# Reshaping a nanobody against the cold shock-like protein CspD

The nanobody in this tutorial covers a face of bacterial CspD where aromatic side chains lie exposed on beta strands, bordered by loops carrying charged residues.

Target sequence: MEIGIVKWFNNAKGFGFISAEGVDADIFAHYSVIEMDGYRSLKAGQKVQFEVLHSDKGSHATKIIPIADTQE

Starting nanobody: QVQLQESGGGLVQAGGSLRLSCAASGSLASLLFEGWYRQAPGKEREFVAAINNDLYKFYRDSVKGRFTISRDNAKNTVYLQMNSLKPEDTAVYYCAAFRMTGGKLNEYWGQGTQVTVSS

Predicted complex (target, then binder):
């Protein structure tokens, strides 16, 4: 399980990308692998925990767990 | 520089099956994924299914187990096998493909194919 920051996420289309330290390419993020209650969405700058599959064709998240932003 | 052509839509009775095809042409290198979205009249477009370059498949929950996405790389064609169709599956189905170029998302859409499921 790694830590990353959502680079951007398009809620209407259901996907976006995660950036993580030590990973050169952005990591594809699809809403269907987000583990949260209710409407599954992410926003730019949001911290997440994630599992990733790296291949010679690219990297994509297999599990995404949002990390709550406590700034109020 | 990606052209998408859908085919296979039509009228079918509930419980029936259809297979949609999406033939892709143009500059196809480095696509992120290809897939299907649908839009019923008066409703927002919604995700249906997608397949990435590793052949990893993503599905909307309501179609999981009924629809199967696949790709034939030799033909650059993505298929959506739709089984056990229900009236709520009635929509225009759009093939879509996405690519990042220079940090910018490029979206490619087909013209849509009508699927109508009668009760």
């Amino acid at each position: 399980m790694e830590i990353g920051i959502v680079k951007w996420f398009n809620n209407a289309k259901g996907f976006g990308f995660i950036s993580a330290e030590g990973v050169d390419a952005d990591i594809f993020a699809h809403y269907s692998v987000i583990e949260m209650d209710g409407y599954r969405s992410l926003k730019a700058g949001q911290k997440v925990q994630f599992e990733v599959l790296h291949s010679d064709k690219g990297s994509h998240a297999t599990k995404i767990i949002p990390i709550a932003d406590t700034q109020e | 520089q990606v052209q998408l052509q859908e085919s296979g839509g039509g009228l079918v009775q509930a419980g029936g099956s259809l297979r949609l095809s999406c033939a892709a042409s143009g500059s196809l290198a480095s696509l992120l994924f290809e897939g299907w979205y649908r839009q019923a009249p008066g409703k927002e477009r919604e995700f249906v299914a997608a397949i990435n370059n590793d052949l990893y498949k993503f599905y909307r929950d309501s179609v999981k187990g009924r629809f199967t996405i696949s790709r034939d790389n030799a033909k650059n064609t993505v298929y959506l096998q739709m089984n056990s169709l229900k009236p709520e599956d009635t929509a225009v189905y759009y093939c879509a493909a996405f690519r990042m170029t220079g940090g910018k998302l490029n979206e490619y859409w087909g013209q849509g194919t009508q699927v109508t499921v009668s009760s």

The aromatic patch comprises target Trp8, Phe15, Phe17, Phe28, His30 and His60, and all three of the nanobody's binding loops (CDR1 to CDR3) reach it. Residues are numbered sequentially along each chain, without an antibody numbering scheme. Every structure and binding effect here comes from computation, and none has been measured.

## 1. p.Asn52Leu

The first candidate carries p.Asn52Leu in CDR2, and predicted affinity increases. Asparagine hydrogen bonds to target His60, whereas leucine packs against both His60 and Phe28. Elsewhere, binder Phe33 gains contact with target His30, and binder Asp54 loses its hydrogen bond to target Ser55. Covering the rings with a nonpolar side chain seems to outweigh the lost polar bonds. Leu52 is carried forward.

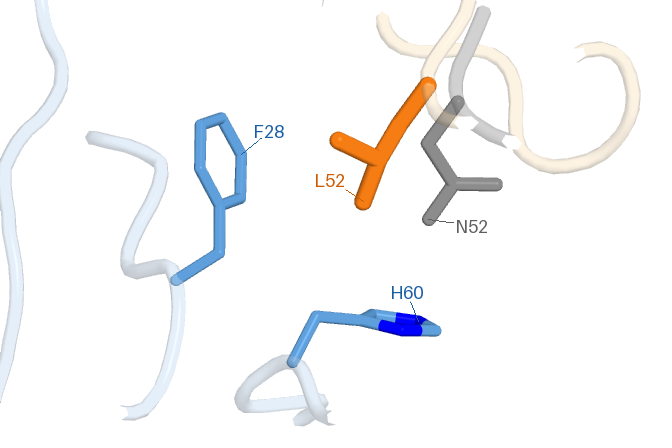
The p.Asn52Leu site, with the old side chain in gray, the new one in orange, and target Phe28 and His60 in blue. Throughout, dashed lines are the polar contacts of just the one model drawn; the text counts only contacts that most of the models share.

## 2. p.Tyr56Arg

Also in CDR2, p.Tyr56Arg is predicted to impair binding severely. Tyrosine rests against target Leu53 and His60, but the arginine candidate cannot be placed reliably, so its contacts are unknown. A positive charge may be unwelcome near target Lys57, though that is conjecture. Tyr56 stays.

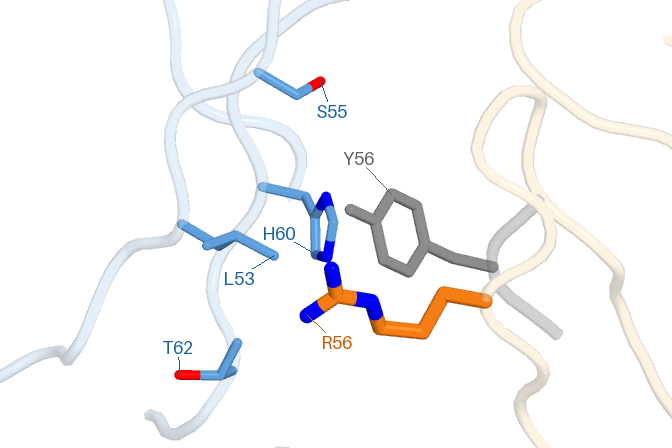
The p.Tyr56Arg mutation beside target Leu53, Ser55, His60 and Thr62.

## 3. p.Leu52Trp

With p.Leu52Trp, computed binding goes down relative to the best design so far. Tryptophan touches the same target residues as leucine, Phe28 and His60, while binder Met100 loses contact with target Phe17. The bulky indole finds no new partner and may disturb how the other loops sit. Leucine is retained.

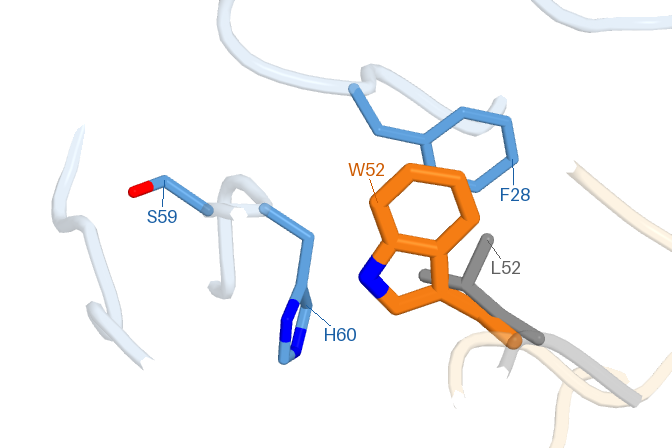
The p.Leu52Trp mutation with target Phe28, Ser59 and His60.

## 4. p.Phe58Met

The CDR2 mutation p.Phe58Met leaves predicted affinity essentially unchanged. Phenylalanine lies against target Phe28 and His30; methionine meets His30 and Ser32, and the nanobody shifts. Binder Leu32 and Phe33 let go of target Phe17 and Phe15, respectively, while binder Asn53 leaves target Lys57 and hydrogen bonds to Ser55 and His60. These gains and losses appear to cancel, and the mutation is not adopted.

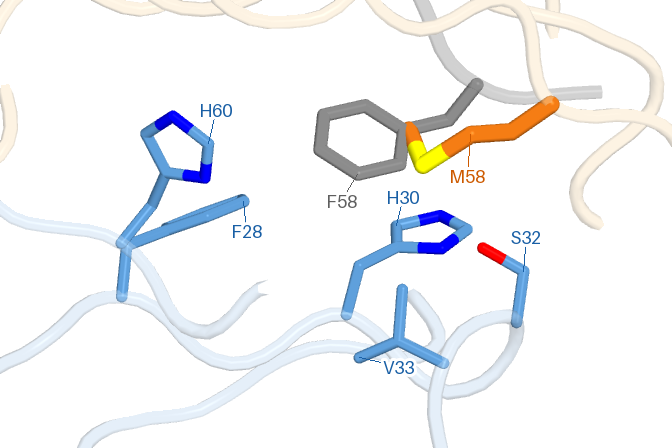
The p.Phe58Met mutation among target Phe28, His30, Ser32, Val33 and His60.

## 5. p.Phe58Pro

The modelled interface deteriorates with p.Phe58Pro. No dependable pose emerges to show what replaces the ring's contacts with target Phe28 and His30. Proline has little reach and restricts the backbone, and either property could be responsible. The candidate is set aside.

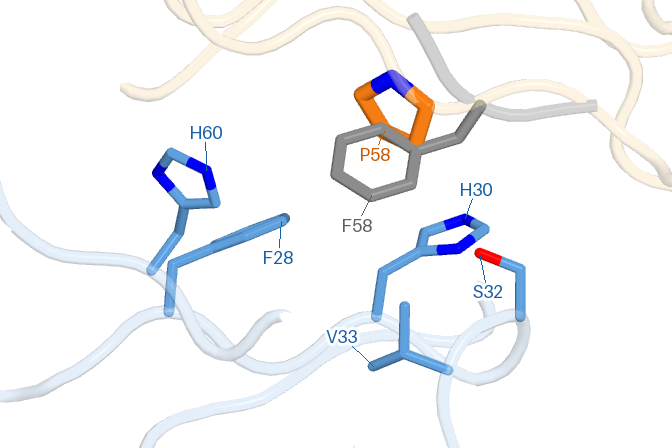
The p.Phe58Pro site near target Phe28, His30 and Ser32.

## 6. p.Phe58Tyr and p.Met100Tyr

This candidate combines p.Phe58Tyr in CDR2 with p.Met100Tyr in CDR3, and predicted affinity increases sharply. Tyr58 keeps phenylalanine's contacts with target Phe28 and His30. Tyr100 keeps methionine's contacts with target Trp8 and Phe17, and also reaches Asp26, packing against it and forming a hydrogen bond. Binder Glu107 loses some packing against target Lys13.

Tyrosine plausibly suits position 100 because it offers a ring to the aromatic patch and a hydroxyl to the acid beside it. However, the mutations arrive together, so the gain belongs to the pair. Both are carried forward.

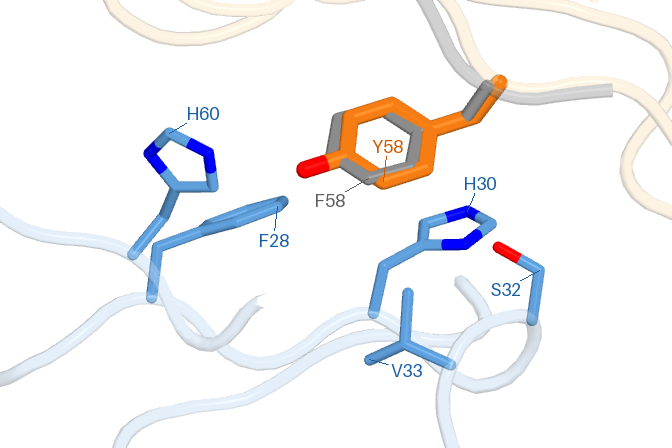
The p.Phe58Tyr mutation facing target Phe28, His30, Ser32, Val33 and His60.

## 7. p.Tyr100Leu

Computed binding goes down steeply with p.Tyr100Leu. Of tyrosine's target partners, Trp8, Phe17 and Asp26, leucine retains only Phe17, and binder Leu105 also loses contact with target Lys13. A shorter side chain without a hydrogen-bonding group apparently cannot span this site. Tyr100 is kept.

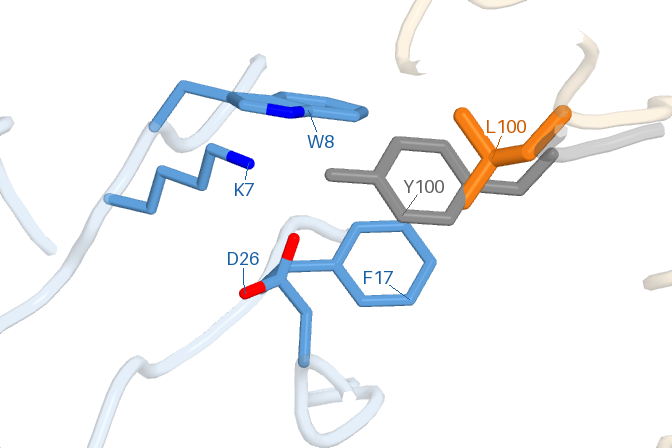
The p.Tyr100Leu mutation with target Lys7, Trp8, Phe17 and Asp26.

## 8. p.Phe33Leu

In CDR1, p.Phe33Leu is predicted to improve binding. Phenylalanine contacts target Phe15, Phe28 and His30, and leucine keeps just Phe15 and Phe28. The contacts alone do not explain the gain, although a smaller hydrophobic side chain may fit more comfortably among the rings. Leu33 joins the best design so far.

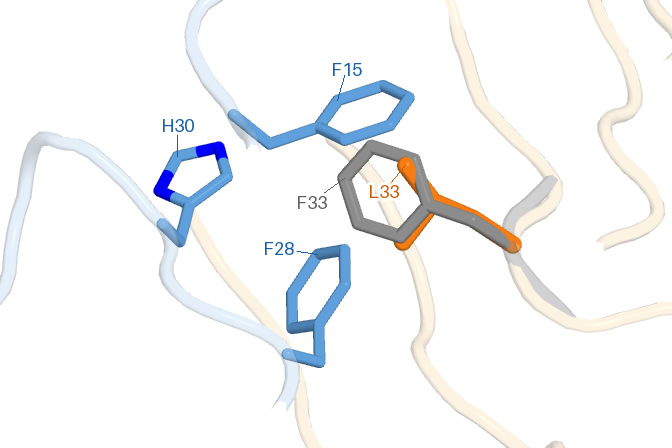
The p.Phe33Leu mutation beside target Phe15, Phe28 and His30.

## 9. p.Phe98Met

When CDR3 takes p.Phe98Met, predicted affinity decreases. Both side chains touch target Lys13 and Phe15, and binder Glu107 even regains its packing against Lys13. The loss may therefore reflect the quality of the fit, with a flat, rigid ring serving better than a flexible chain. Phe98 remains.

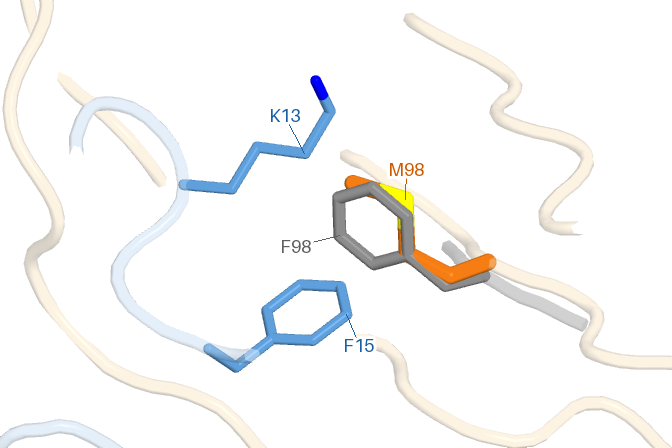
The p.Phe98Met mutation next to target Lys13 and Phe15.

## 10. p.Phe98Leu

At the same position, p.Phe98Leu makes the modelled interface deteriorate badly. Leucine holds target Phe15 but no longer reaches Lys13. Binder Leu33 also loses target Phe15, and binder Tyr58 loses target Phe28. Binder Asn53 trades target Lys57 for a hydrogen bond to His60, and binder Asp54 forms a salt bridge with Lys57, but these evidently fail to compensate. Phe98 seems to support the packing around it, and it is retained.

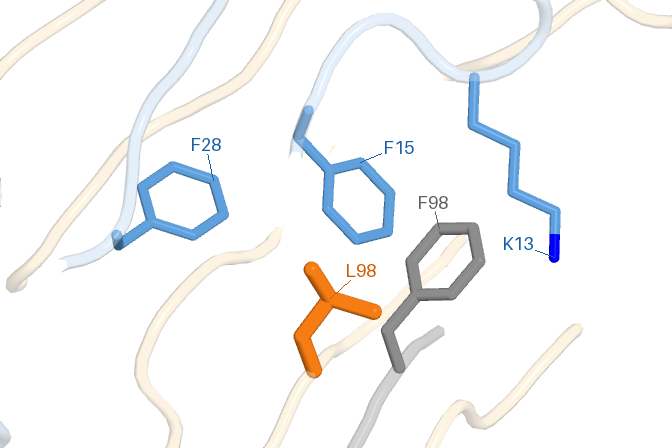
The p.Phe98Leu mutation with target Lys13, Phe15 and Phe28.

## 11. p.Tyr58Thr

Back in CDR2, p.Tyr58Thr brings a large decrease in predicted affinity. Threonine keeps target His30 and hydrogen bonds to Ser32, but gives up Phe28. Binder Tyr56, Phe98 and Tyr100 also lose their packing against target Leu53, Lys13 and Trp8, respectively. Methionine at this position lost Phe28 without a net penalty in an earlier design, so threonine's small size and the wider loosening probably matter too. The mutation is dropped.

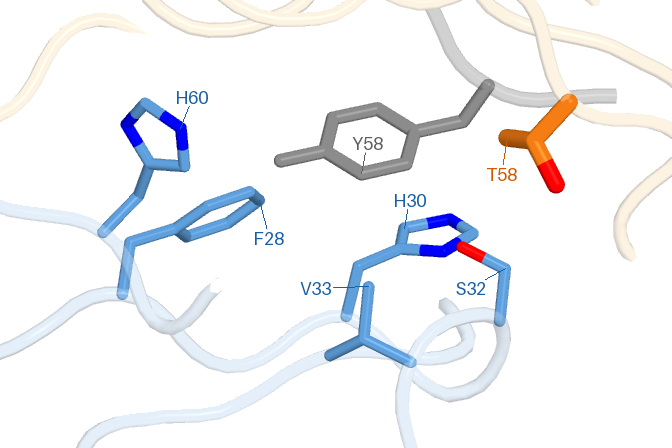
The p.Tyr58Thr mutation near target Phe28, His30 and Ser32.

## 12. p.Tyr58His and p.Gly103Arg

Together, p.Tyr58His in CDR2 and p.Gly103Arg in CDR3 are predicted to impair binding greatly. Like threonine, histidine keeps target His30 and exchanges Phe28 for a hydrogen bond to Ser32. Gly103 only grazes target Lys7 and Asp26, and arginine finds no lasting partner, although the backbone of binder Gly102 gains a hydrogen bond to Lys7. Poorer packing at position 58, lost glycine flexibility or the added charge could each contribute. Neither mutation is kept.

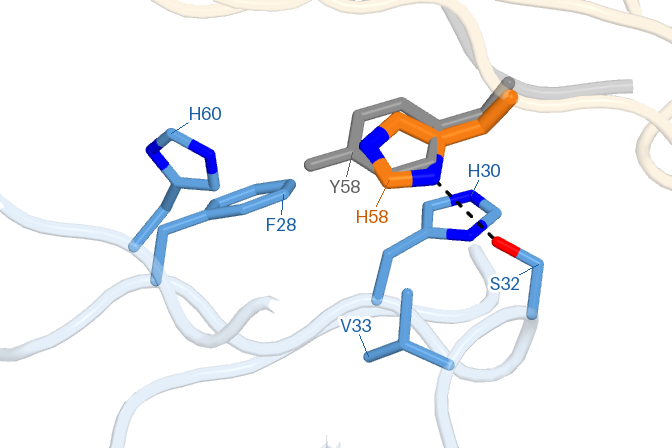
The p.Tyr58His mutation among target Phe28, His30, Ser32, Val33 and His60.

## 13. p.Leu105Arg

With p.Leu105Arg in CDR3, computed binding goes down. Leucine nestles against target Trp8, Lys13 and Phe15, while arginine touches only Trp8. Binder Tyr100 gains a hydrogen bond to Trp8, but the lost hydrophobic cover and a positive charge near Lys13 probably cost more. Leu105 stays in place.

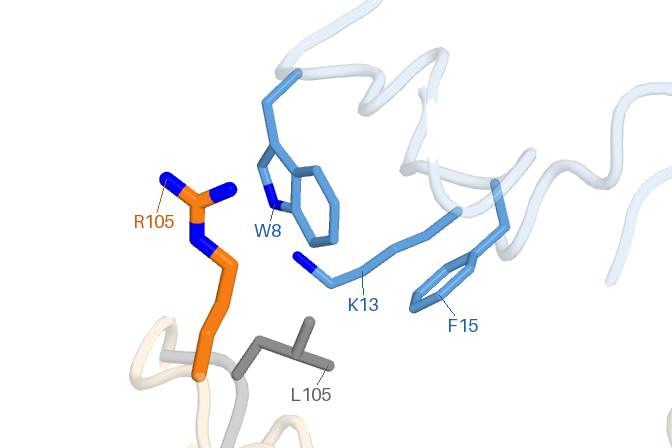
The p.Leu105Arg mutation beside target Trp8, Lys13 and Phe15.

## 14. p.Glu107Met

Further along CDR3, p.Glu107Met causes predicted affinity to decrease sharply. Glutamate forms a salt bridge with target Lys13, whereas neutral methionine merely leans against it. Binder Leu105 loses its contact with that lysine as well. Charge pairing appears to supply something that nonpolar contact cannot replace here, and Glu107 is kept.

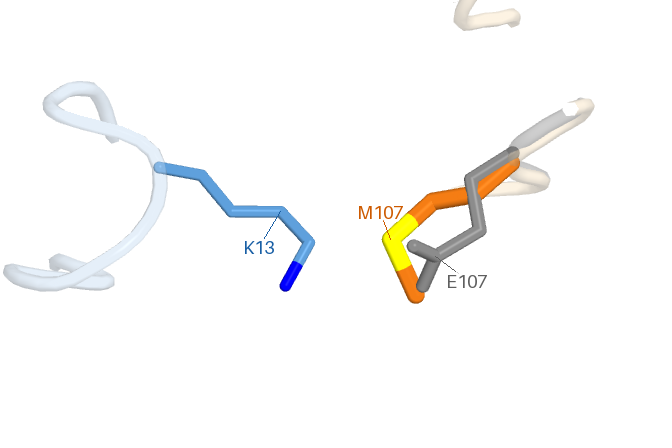
The p.Glu107Met mutation next to target Lys13.

## 15. p.Tyr56Gln

The modelled interface improves with p.Tyr56Gln in CDR2. Glutamine keeps tyrosine's contact with target His60 and releases target Leu53. Hydrogen bonds appear between binder Asp54 and target His60 and between binder Tyr100 and target Trp8, while binder Asn53 stops packing against target Lys57. Slimmer than tyrosine and lacking arginine's charge, glutamine may let the loop settle more favorably. Gln56 is carried forward.

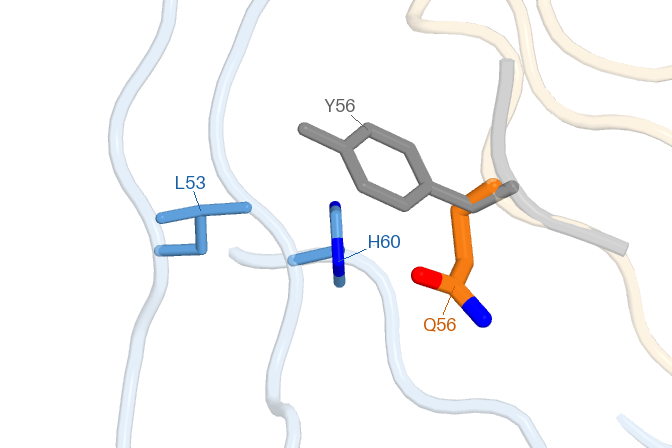
The p.Tyr56Gln mutation with target Leu53 and His60.

## 16. p.Tyr59Ile

The CDR2 mutation p.Tyr59Ile is predicted to impair binding. Tyrosine only brushes target Tyr31 and Ser32, and isoleucine makes no persistent contact. The hydrogen bond between binder Tyr100 and target Trp8 disappears. Local contacts explain little here, so the effect may be indirect, perhaps through the shape of CDR2. Tyr59 is retained.

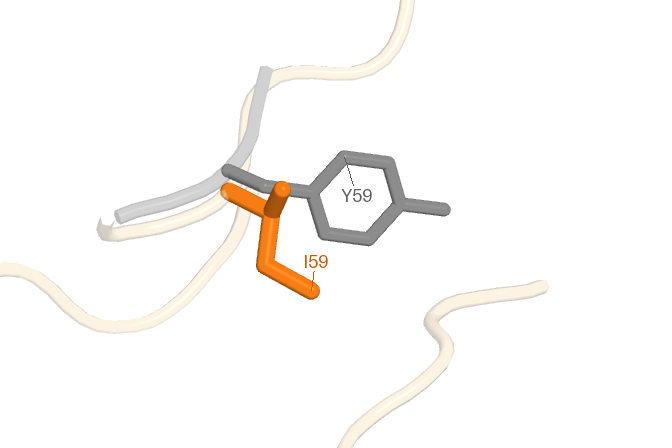
The p.Tyr59Ile site, with no target residue near enough to be drawn.

## What CspD wants from a binder

The best design overall is candidate 15, which carries p.Phe33Leu, p.Asn52Leu, p.Tyr56Gln, p.Phe58Tyr and p.Met100Tyr. Its predicted binding is far better than that of the starting nanobody, and its interface is modelled with confidence.

Final nanobody: QVQLQESGGGLVQAGGSLRLSCAASGSLASLLLEGWYRQAPGKEREFVAAILNDLQKYYRDSVKGRFTISRDNAKNTVYLQMNSLKPEDTAVYYCAAFRYTGGKLNEYWGQGTQVTVSS

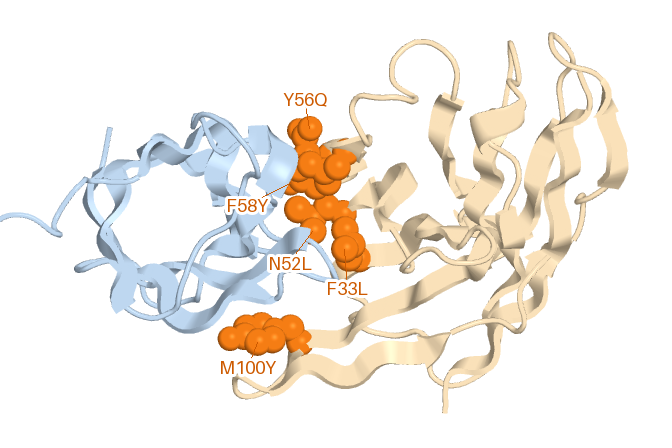
The whole final complex, with the target in pale blue, the binder in pale orange and the side chains that differ from the start as orange spheres.

The predictions favor covering CspD's aromatic patch with hydrophobic side chains sized for each site. Leucine is preferred over the larger rings tried at binder position 33, against target Phe15 and Phe28, and at position 52, against target Phe28 and His60. Phenylalanine is favored at binder position 98, over target Lys13 and Phe15. The tyrosines at 58 and 100 are favored as a pair, the former on target Phe28 and His30 and the latter spanning Trp8, Phe17 and Asp26.

Around the patch, the models favor surrounding target Lys13 with an acid at binder position 107 and a nonpolar leucine at 105, and placing neutral glutamine at 56 beside target His60. The framework also takes part, although these positions are never varied: binder Tyr37 hydrogen bonds to the backbone of target Lys13, binder Phe47 lies against target His30 and Tyr31, and binder Asp61 pairs with target Arg40.

The predictions argue against arginine at binder positions 56 and 105, proline or threonine at 58, and removing the ring at 98 or 100 or the charge at 107. They also advise care with peripheral residues such as binder Tyr59. On this surface, a new hydrogen bond seldom makes up for lost packing against the target's aromatic rings.